Reading a nanobody interface on a ribosomal protein L7/L12 domain

A tryptophan in a surface loop is the landmark of this site, with lysines on one side and acidic residues on another. It belongs to our target, a ribosomal protein L7/L12 C-terminal domain-containing protein from Sphingobacteriaceae. All structures and changes in binding here come from computation, not experiment.

Target sequence: MKKIRFTGWKKGVNKIEFIQLLHHNAGISLKEAKQIKDRIVDGEIVEINAKKEAAEYIINQSSNCGFQGEMIEE

Starting nanobody: QVQLQESGGGLVQPGGSLRLSCAASGSISSHNVMGWYRQTPGNQRELVATINTGGYTYYADSLKGRFTISRENAENTVYLQMNSLKPEDTAIYYCKYVASSRYGPTVRYWGQGTQVTVSS

In silico complex, binder last:
Amino acid sequence: MKKIRFTGWKKGVNKIEFIQLLHHNAGISLKEAKQIKDRIVDGEIVEINAKKEAAEYIINQSSNCGFQGEMIEE
Amino acid sequence: QVQLQESGGGLVQPGGSLRLSCAASGSISSHNVMGWYRQTPGNQRELVATINTGGYTYYADSLKGRFTISRENAENTVYLQMNSLKPEDTAIYYCKYVASSRYGPTVRYWGQGTQVTVSS
């Protein structure tokens, strides 16, 4: 398991695509994924867990949605 | 400690414009998010717009591009330009400051609010 840290956003966010990304790839309910998105845009640093391959995919695709994520070691 | 001072609210006719300002003072983090929230009686505060120190913005969908948030980092001040105002925009507008450190708690501060009234 790897930890993903979301530290903010950049130009052109696609919130719906990001919510779906978390739901399908991190096993997070749509409700929880929306809450995570809301916390990020409010200025919180938010962390989630995923398997290594899923985490790499989530970080890459979250950048395309406008959300900044990095993989961190526990 | 962060203090927020809002200004620029008031009474305006439908279709008019207002520019809100919020100046932050005190121990300002180099990485923060500032934004505007609004509240009508009996309802929760709702997000209007946020802007991070990098200048990237997020807007609530309900605004339809009528509002623009900007910031001046040298003055720790954020602005909300509100155009094409409607009676539905009548609310108390609150400035919010949020800062998180990588390994510390998130801190949040609210301004006192400024009234915006859109009425003929």

Numbering is sequential along each chain, without an antibody scheme. The binder's CDR2 loop meets the tryptophan, Trp9, while CDR3 lies along target residues 42 to 45. Each variant is built from and compared with the reference, the best design so far. Substituted residues are always the binder's, and the partners they touch are the target's.

Q: In CDR2, Thr50 rests on Trp9 and hydrogen-bonds to the Val41 backbone, while Tyr56 lies against Lys10 and Lys11. How do Thr50→Glu and Tyr56→His change binding?

A: They erode predicted binding sharply, leaving no reliable pose. Glutamate may fit poorly near the target's acidic Asp42, and histidine offers the lysines less surface.

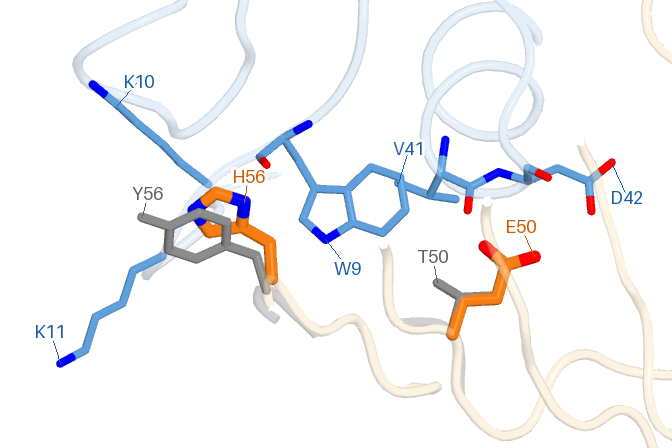
Thr50→Glu and Tyr56→His overlaid on the reference pose near Trp9, Lys10 and Val41, with old side chains gray, new ones orange and target residues blue. These views use one predicted model apiece and draw its polar contacts as dashes; the text goes by what most predictions agree on, which may be fewer bonds.

Q: In CDR3, Ser100 hydrogen-bonds to the Gly43 backbone and touches Ile45; Arg102 forms a salt bridge with Glu70, close to the like-charged Arg5. Do Ser100→Val and Arg102→Asp strengthen binding?

A: No, predicted binding gets much weaker, with no dependable placement. Valine lacks the hydroxyl, and aspartate would repel Glu70.

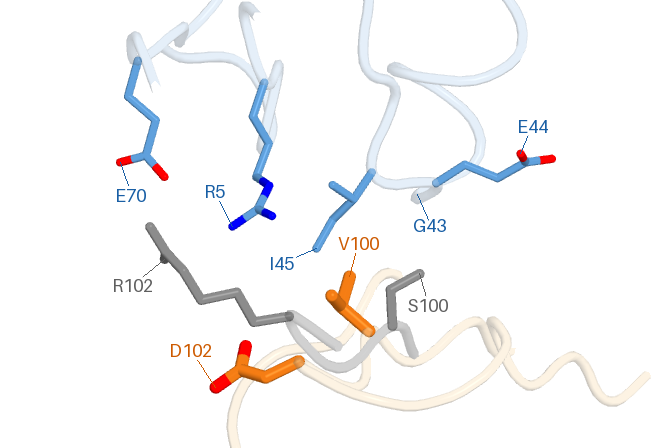
Ser100→Val and Arg102→Asp overlaid on the reference pose near Gly43, Ile45 and Glu70.

Q: Thr57 in CDR2 makes a backbone hydrogen bond to Trp9; Ala99 in CDR3 has no steady partner. Is the variant with Thr57→Ala and Ala99→Ser better, worse or the same?

A: Better, by prediction, and it becomes the reference. Ala57 only grazes Trp9, Ser99 finds no steady partner, and the binder's Tyr56 gains a backbone hydrogen bond to Trp9. CDR2 may settle differently, but neither substitution can be credited alone.

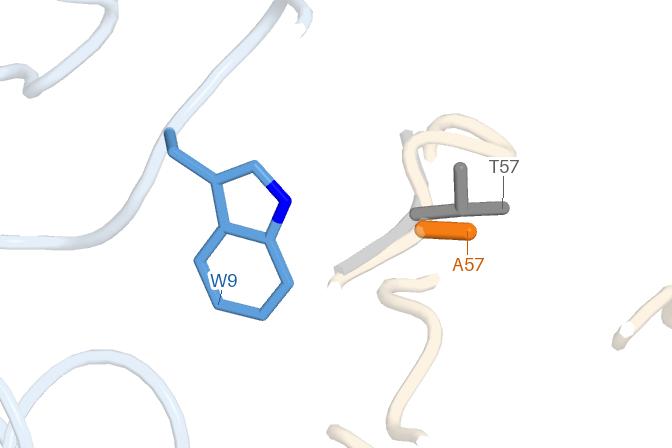
Thr57→Ala beside the target's Trp9.

Q: Ser100 meets Gly43 and Ile45, and Arg102 pairs with Glu70. In what direction, if any, would Ser100→Lys and Arg102→Trp move binding?

A: Steeply downward in the model, which finds no convincing pose. Lysine may be too long for serine's place against the backbone, and tryptophan cannot form the salt bridge.

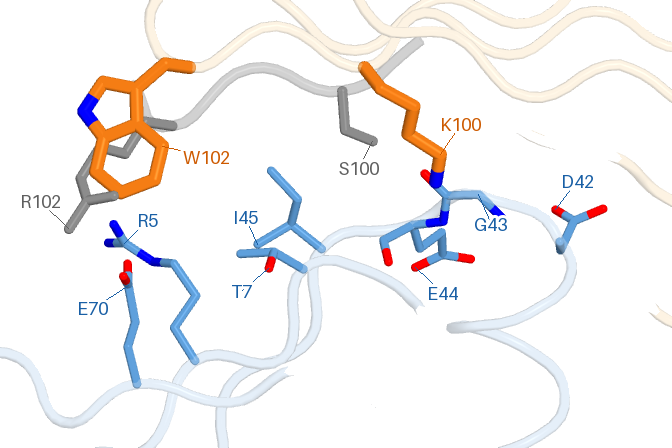
Ser100→Lys and Arg102→Trp overlaid on the reference pose near Gly43, Ile45 and Glu70.

Q: Ala57 grazes Trp9. Its neighbour Tyr58 covers Trp9, Val13 and Val41 and hydrogen-bonds to Lys37. How is binding affected by Ala57→Val and Tyr58→Trp?

A: Very negatively, the prediction says, and the pose becomes uncertain. Both side chains grow, possibly crowding the patch, and tyrosine's hydroxyl is gone.

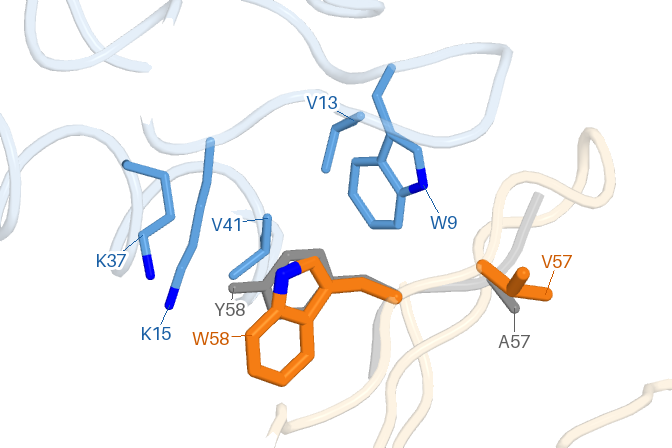
Ala57→Val and Tyr58→Trp overlaid on the reference pose near Trp9, Val13, Lys37 and Val41.

Q: Thr50 hydrogen-bonds to the Val41 backbone, and Tyr58 to Lys37. What do Thr50→Tyr and Tyr58→Phe do to binding?

A: They cut predicted binding heavily, with no trustworthy pose. Phenylalanine keeps the ring but cannot bond to Lys37, while a large ring at position 50 may simply not fit.

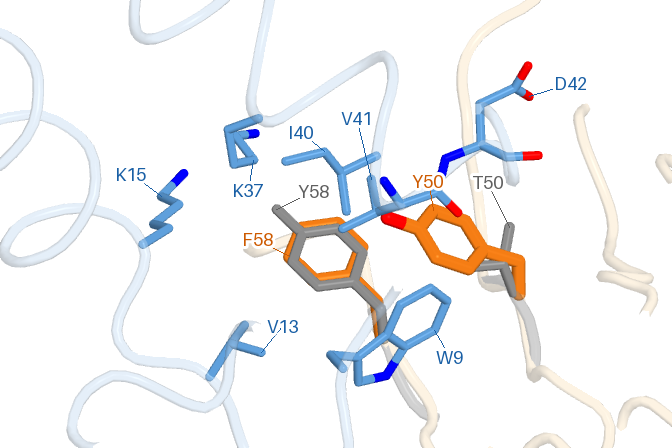
Thr50→Tyr and Tyr58→Phe overlaid on the reference pose near Trp9, Lys37 and Val41.

Q: Tyr58 sits on the Trp9 patch, and Ser100 against Gly43 and Ile45. Do Tyr58→Trp and Ser100→Phe tighten binding?

A: No, it is expected to be far weaker, and no clear complex emerges. Both hydroxyls give way to greater bulk, which probably disturbs two parts of the interface at once.

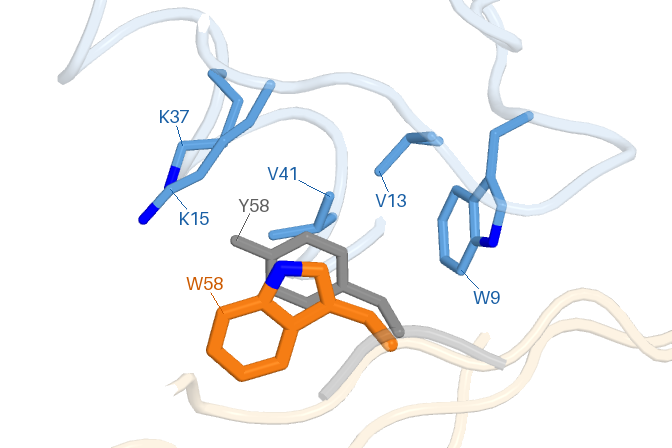
Tyr58→Trp overlaid on the reference pose near Trp9, Val13, Lys37 and Val41.

Q: Neither His31 in CDR1 nor Gly54 in CDR2 steadily touches the target. Is the variant with His31→Phe and Gly54→Glu better, worse or the same?

A: Better in the prediction, so this is the new reference. Phe31 has no steady contact, Glu54 brushes Trp9, Lys10 and Gln68, and the binder's Arg108 stops packing on Glu44 but keeps their salt bridge. A negative charge near Lys10 may help, though such light contacts explain little and Phe31 could also contribute.

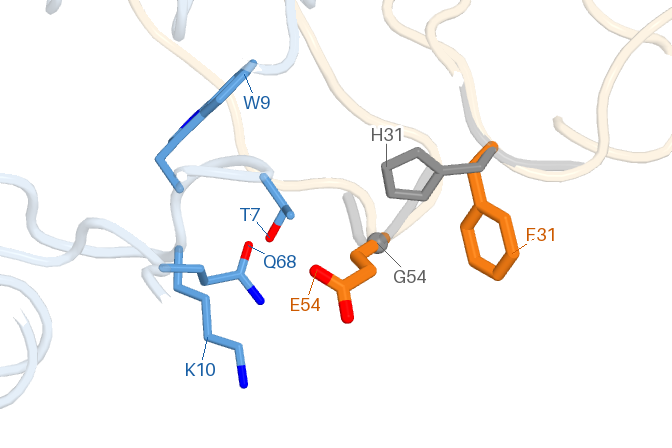
His31→Phe and Gly54→Glu, with the target's Thr7, Trp9, Lys10 and Gln68.

Q: Tyr58 bonds to Lys37 from the Trp9 patch. Ser100 now hydrogen-bonds to the backbones of Gly43 and Ile45 and packs against Glu44 and Ile45. Which way would Tyr58→Glu and Ser100→Tyr move binding?

A: Far downward, as computed. Glu58 still touches Trp9 and Val41 and gains a salt bridge with Lys15, but loses Val13 and Lys37. Tyr100 keeps only the Ile45 packing. The binder's Val33 and Val98 leave Asp42, and its Tyr56 loses the bond to Trp9. One new charge pair apparently cannot repay so many losses.

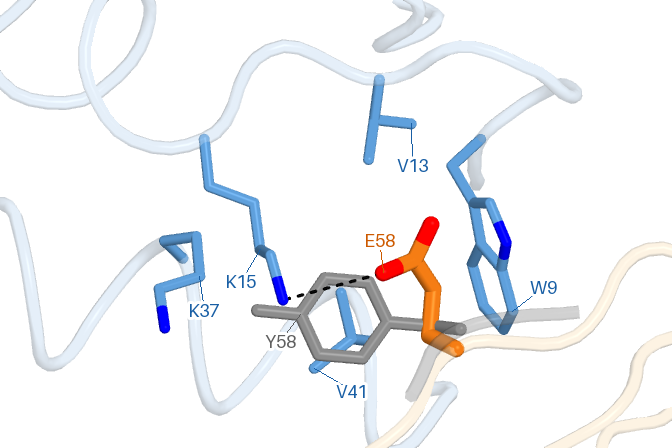
Tyr58→Glu among the target's Trp9, Val13, Lys15, Lys37 and Val41.

Q: Asn52 in CDR2 rests on Trp9 and hydrogen-bonds to its backbone; Tyr58 touches the same residue. How is binding affected by Asn52→Pro and Tyr58→Glu?

A: Very negatively, with no firm pose predicted. Proline cannot donate a hydrogen bond and glutamate has no ring, so the hold on Trp9 likely loosens twice over.

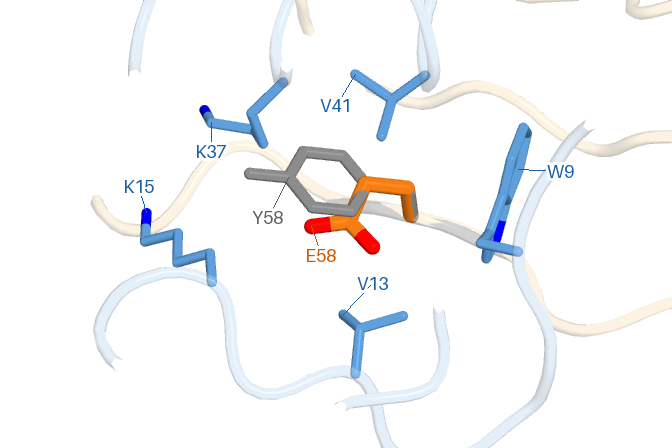
Tyr58→Glu overlaid on the reference pose near Trp9, Lys15 and Lys37.

Q: Tyr56 lies on Lys10 and Lys11 and bonds through its backbone to Trp9, while Ser100 bonds to Gly43 and Ile45. How do Tyr56→Leu and Ser100→Gly change binding?

A: They erode modelled binding severely, and the placement is unreliable. Leucine offers the lysines no aromatic face. Glycine cannot crowd anything, hinting that position 100 needs more than smallness.

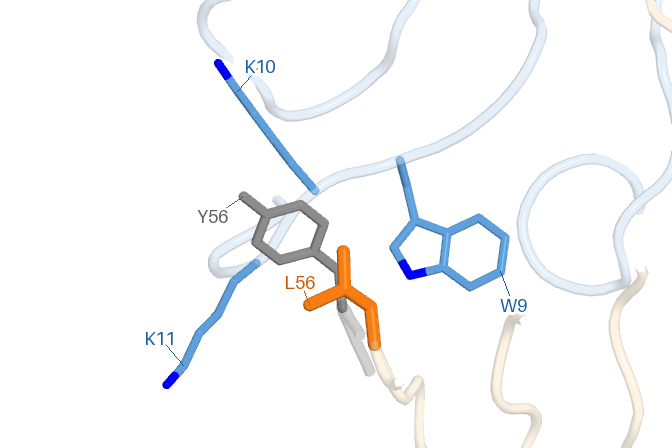
Tyr56→Leu beside the target's Trp9, Lys10 and Lys11.

Q: Asn52 and Tyr56 both hydrogen-bond to Trp9, and Tyr56 also covers Lys10 and Lys11. Do Asn52→Ile and Tyr56→Phe strengthen binding?

A: No, predicted binding falls a long way, without a credible pose. Phenylalanine is a mild change, so suspicion falls on losing asparagine's amide, though the pair cannot settle that.

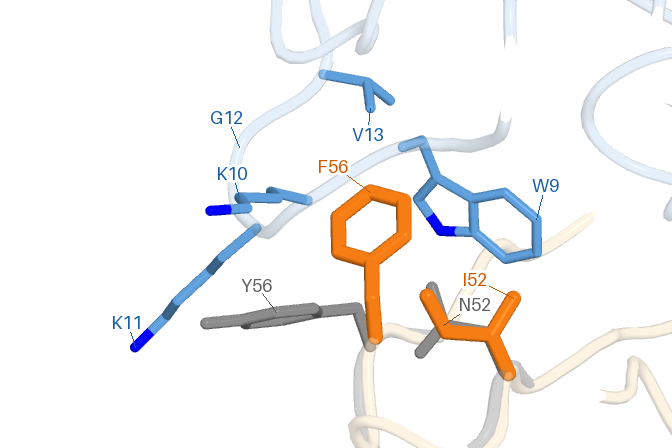
Asn52→Ile and Tyr56→Phe overlaid on the reference pose near Trp9, Lys10 and Lys11.

Q: Glu54 brushes Trp9, Lys10 and Gln68, and Thr106 in CDR3 grazes Glu44. Is the variant with Glu54→Val and Thr106→Asn better, worse or the same?

A: Much worse by prediction, with no settled pose. Such faint contacts do not explain the drop. Branched valine may strain a turn that accepts glycine or glutamate.

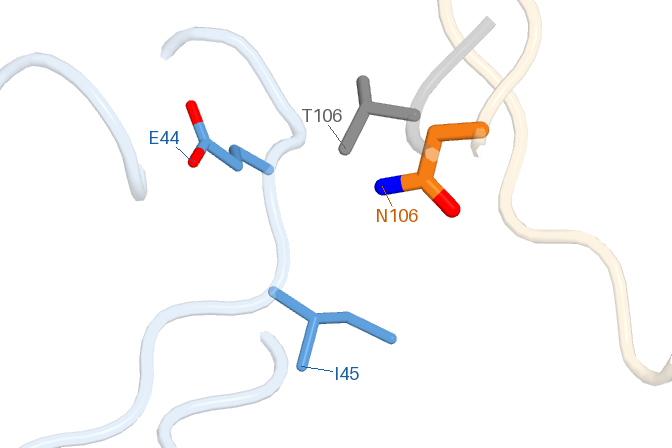
Thr106→Asn overlaid on the reference pose near Glu44 and Ile45.

Q: Ile51 in CDR2 hardly reaches Trp9; Arg102 lies against Arg5 and pairs with Glu70. In what direction would Ile51→Phe and Arg102→Asp move binding?

A: Sharply downward in the model, and the pose is doubtful. Aspartate might suit Arg5 but would oppose Glu70, and phenylalanine may disturb the nanobody's own packing.

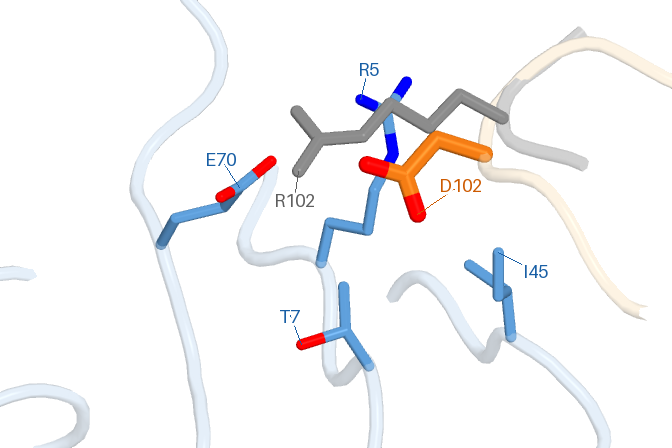
Arg102→Asp overlaid on the reference pose near Arg5 and Glu70.

Q: Tyr56 covers Lys10 and Lys11, and Arg108 in CDR3 forms salt bridges with Asp42 and Glu44. How is binding affected by Tyr56→Leu and Arg108→Asp?

A: Very negatively, as predicted, and no reliable complex forms. An acid facing two acids probably repels them, on top of the lost ring at position 56.

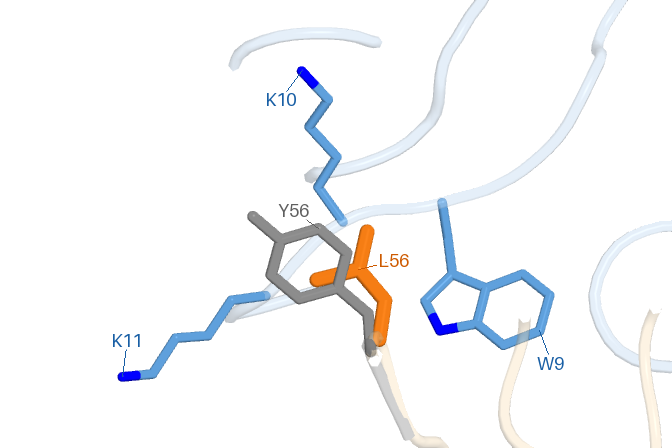
Tyr56→Leu overlaid on the reference pose near Trp9, Lys10 and Lys11.

Q: Arg102 touches Arg5 and Glu70, and Thr106 skims Glu44. What do Arg102→Gly and Thr106→Asn do to binding?

A: They reduce computed binding greatly. Gly102 makes a backbone hydrogen bond to Arg5, and Asn106 packs on Glu44 and bonds to the Ile45 backbone. But the Glu70 salt bridge disappears, along with the binder's links from Ser100 to Gly43 and from Arg108 to Asp42. CDR3 seems to trade its anchors for less useful contacts.

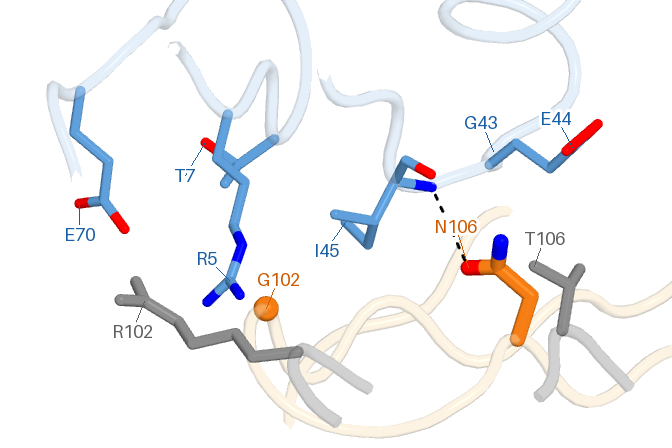
Arg102→Gly and Thr106→Asn with the target's Arg5, Glu44, Ile45 and Glu70.

Q: Tyr58 hydrogen-bonds to Lys37, and Arg102 pairs with Glu70. Do Tyr58→Arg and Arg102→Lys improve binding?

A: No, it is predicted to be far weaker, with no assured pose. Arg58 would bring positive charge near the target's Lys15 and Lys37, while Lys102 keeps its charge but has less reach.

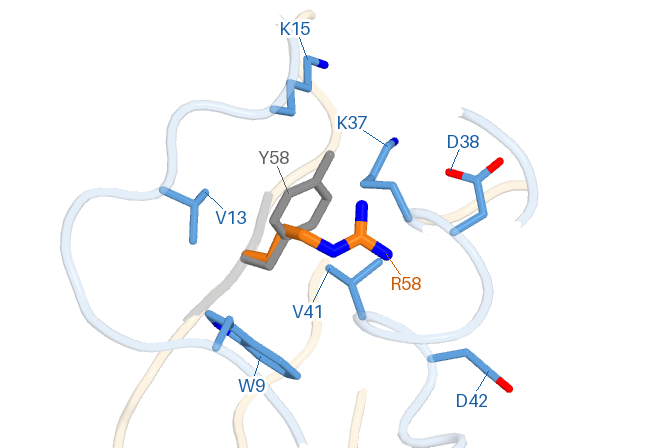
Tyr58→Arg overlaid on the reference pose near Trp9, Lys15 and Lys37.

Q: Glu54 lightly touches Trp9, Lys10 and Gln68, and Ala57 grazes Trp9. Is the variant with Glu54→Val and Ala57→Thr better, worse or the same?

A: Far worse in the model, with the placement unresolved. Threonine was compatible with the starting pose, and both Val54 variants lose theirs, making valine the likelier cause.

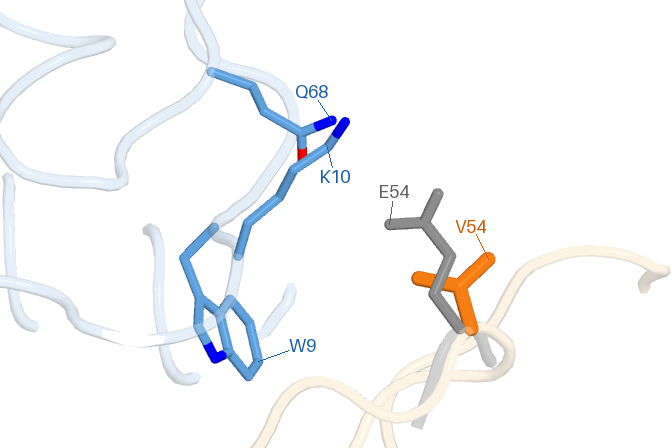
Glu54→Val overlaid on the reference pose near Trp9, Lys10 and Gln68.

Q: Tyr56 lies on Lys10 and Lys11, and Tyr58 on Trp9, Val13 and Val41, bonding to Lys37. Which way would Tyr56→Trp and Tyr58→Met move binding?

A: Far downward, by prediction. Trp56 keeps tyrosine's contacts. Met58 retains the hydrophobic patch and adds Lys15 and Phe67, but the Lys37 bond is gone and the binder's Val33 leaves Asp42. Wider packing may not make up for that polar contact.

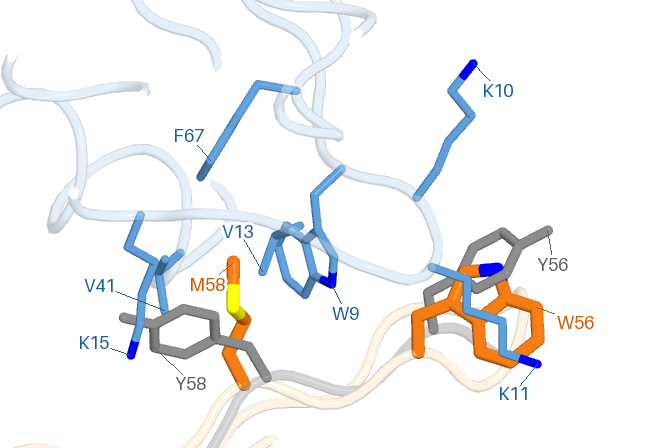
Tyr56→Trp and Tyr58→Met with the target's Trp9, Lys10, Lys11, Val13 and Phe67.

The best design overall carries His31→Phe, Gly54→Glu, Thr57→Ala and Ala99→Ser. It is predicted to bind far better than the start, with a confidently modelled interface.

Final sequence: QVQLQESGGGLVQPGGSLRLSCAASGSISSFNVMGWYRQTPGNQRELVATINTEGYAYYADSLKGRFTISRENAENTVYLQMNSLKPEDTAIYYCKYVSSSRYGPTVRYWGQGTQVTVSS

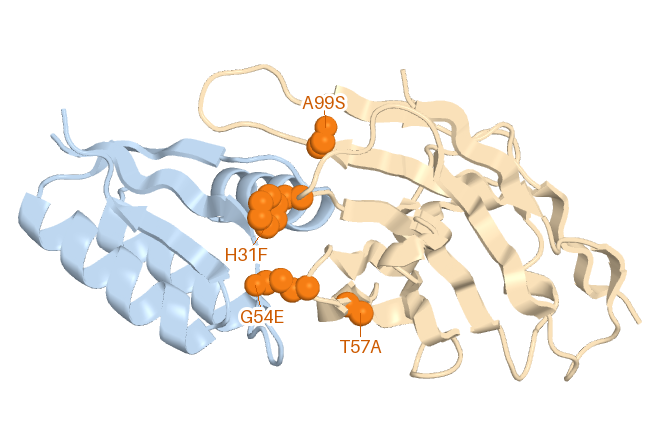
The whole final complex, target pale blue and binder pale orange, with side chains that differ from the start as orange spheres.

What does this target want? Since substitutions came in pairs, preferences at single positions are inferences. Around the target's Trp9, the predictions favor a binder with Asn52 bonding to the backbone, Tyr56 across the loop's lysines, and Tyr58 supplying both a ring for the hydrophobic patch and a hydroxyl for Lys37. Small polar side chains suit binder positions 50 and 100, where threonine and serine meet the target's backbone.

They also favor positive charge facing the target's acids: Arg102 for Glu70, and Arg108 for Asp42 and Glu44. The binder's Lys96 and Tyr37 bond to Asp42, its Asp61 pairs with Lys15, and its Val33 and Val98 pack around Gly43, though none of these was varied.

The predicted gains come from the edges, with Phe31, Glu54, Ala57 and Ser99. The predictions argue against bulk at 50 or 100, valine at 54, acids at 102 or 108, and giving up established hydrogen bonds and salt bridges for new contacts.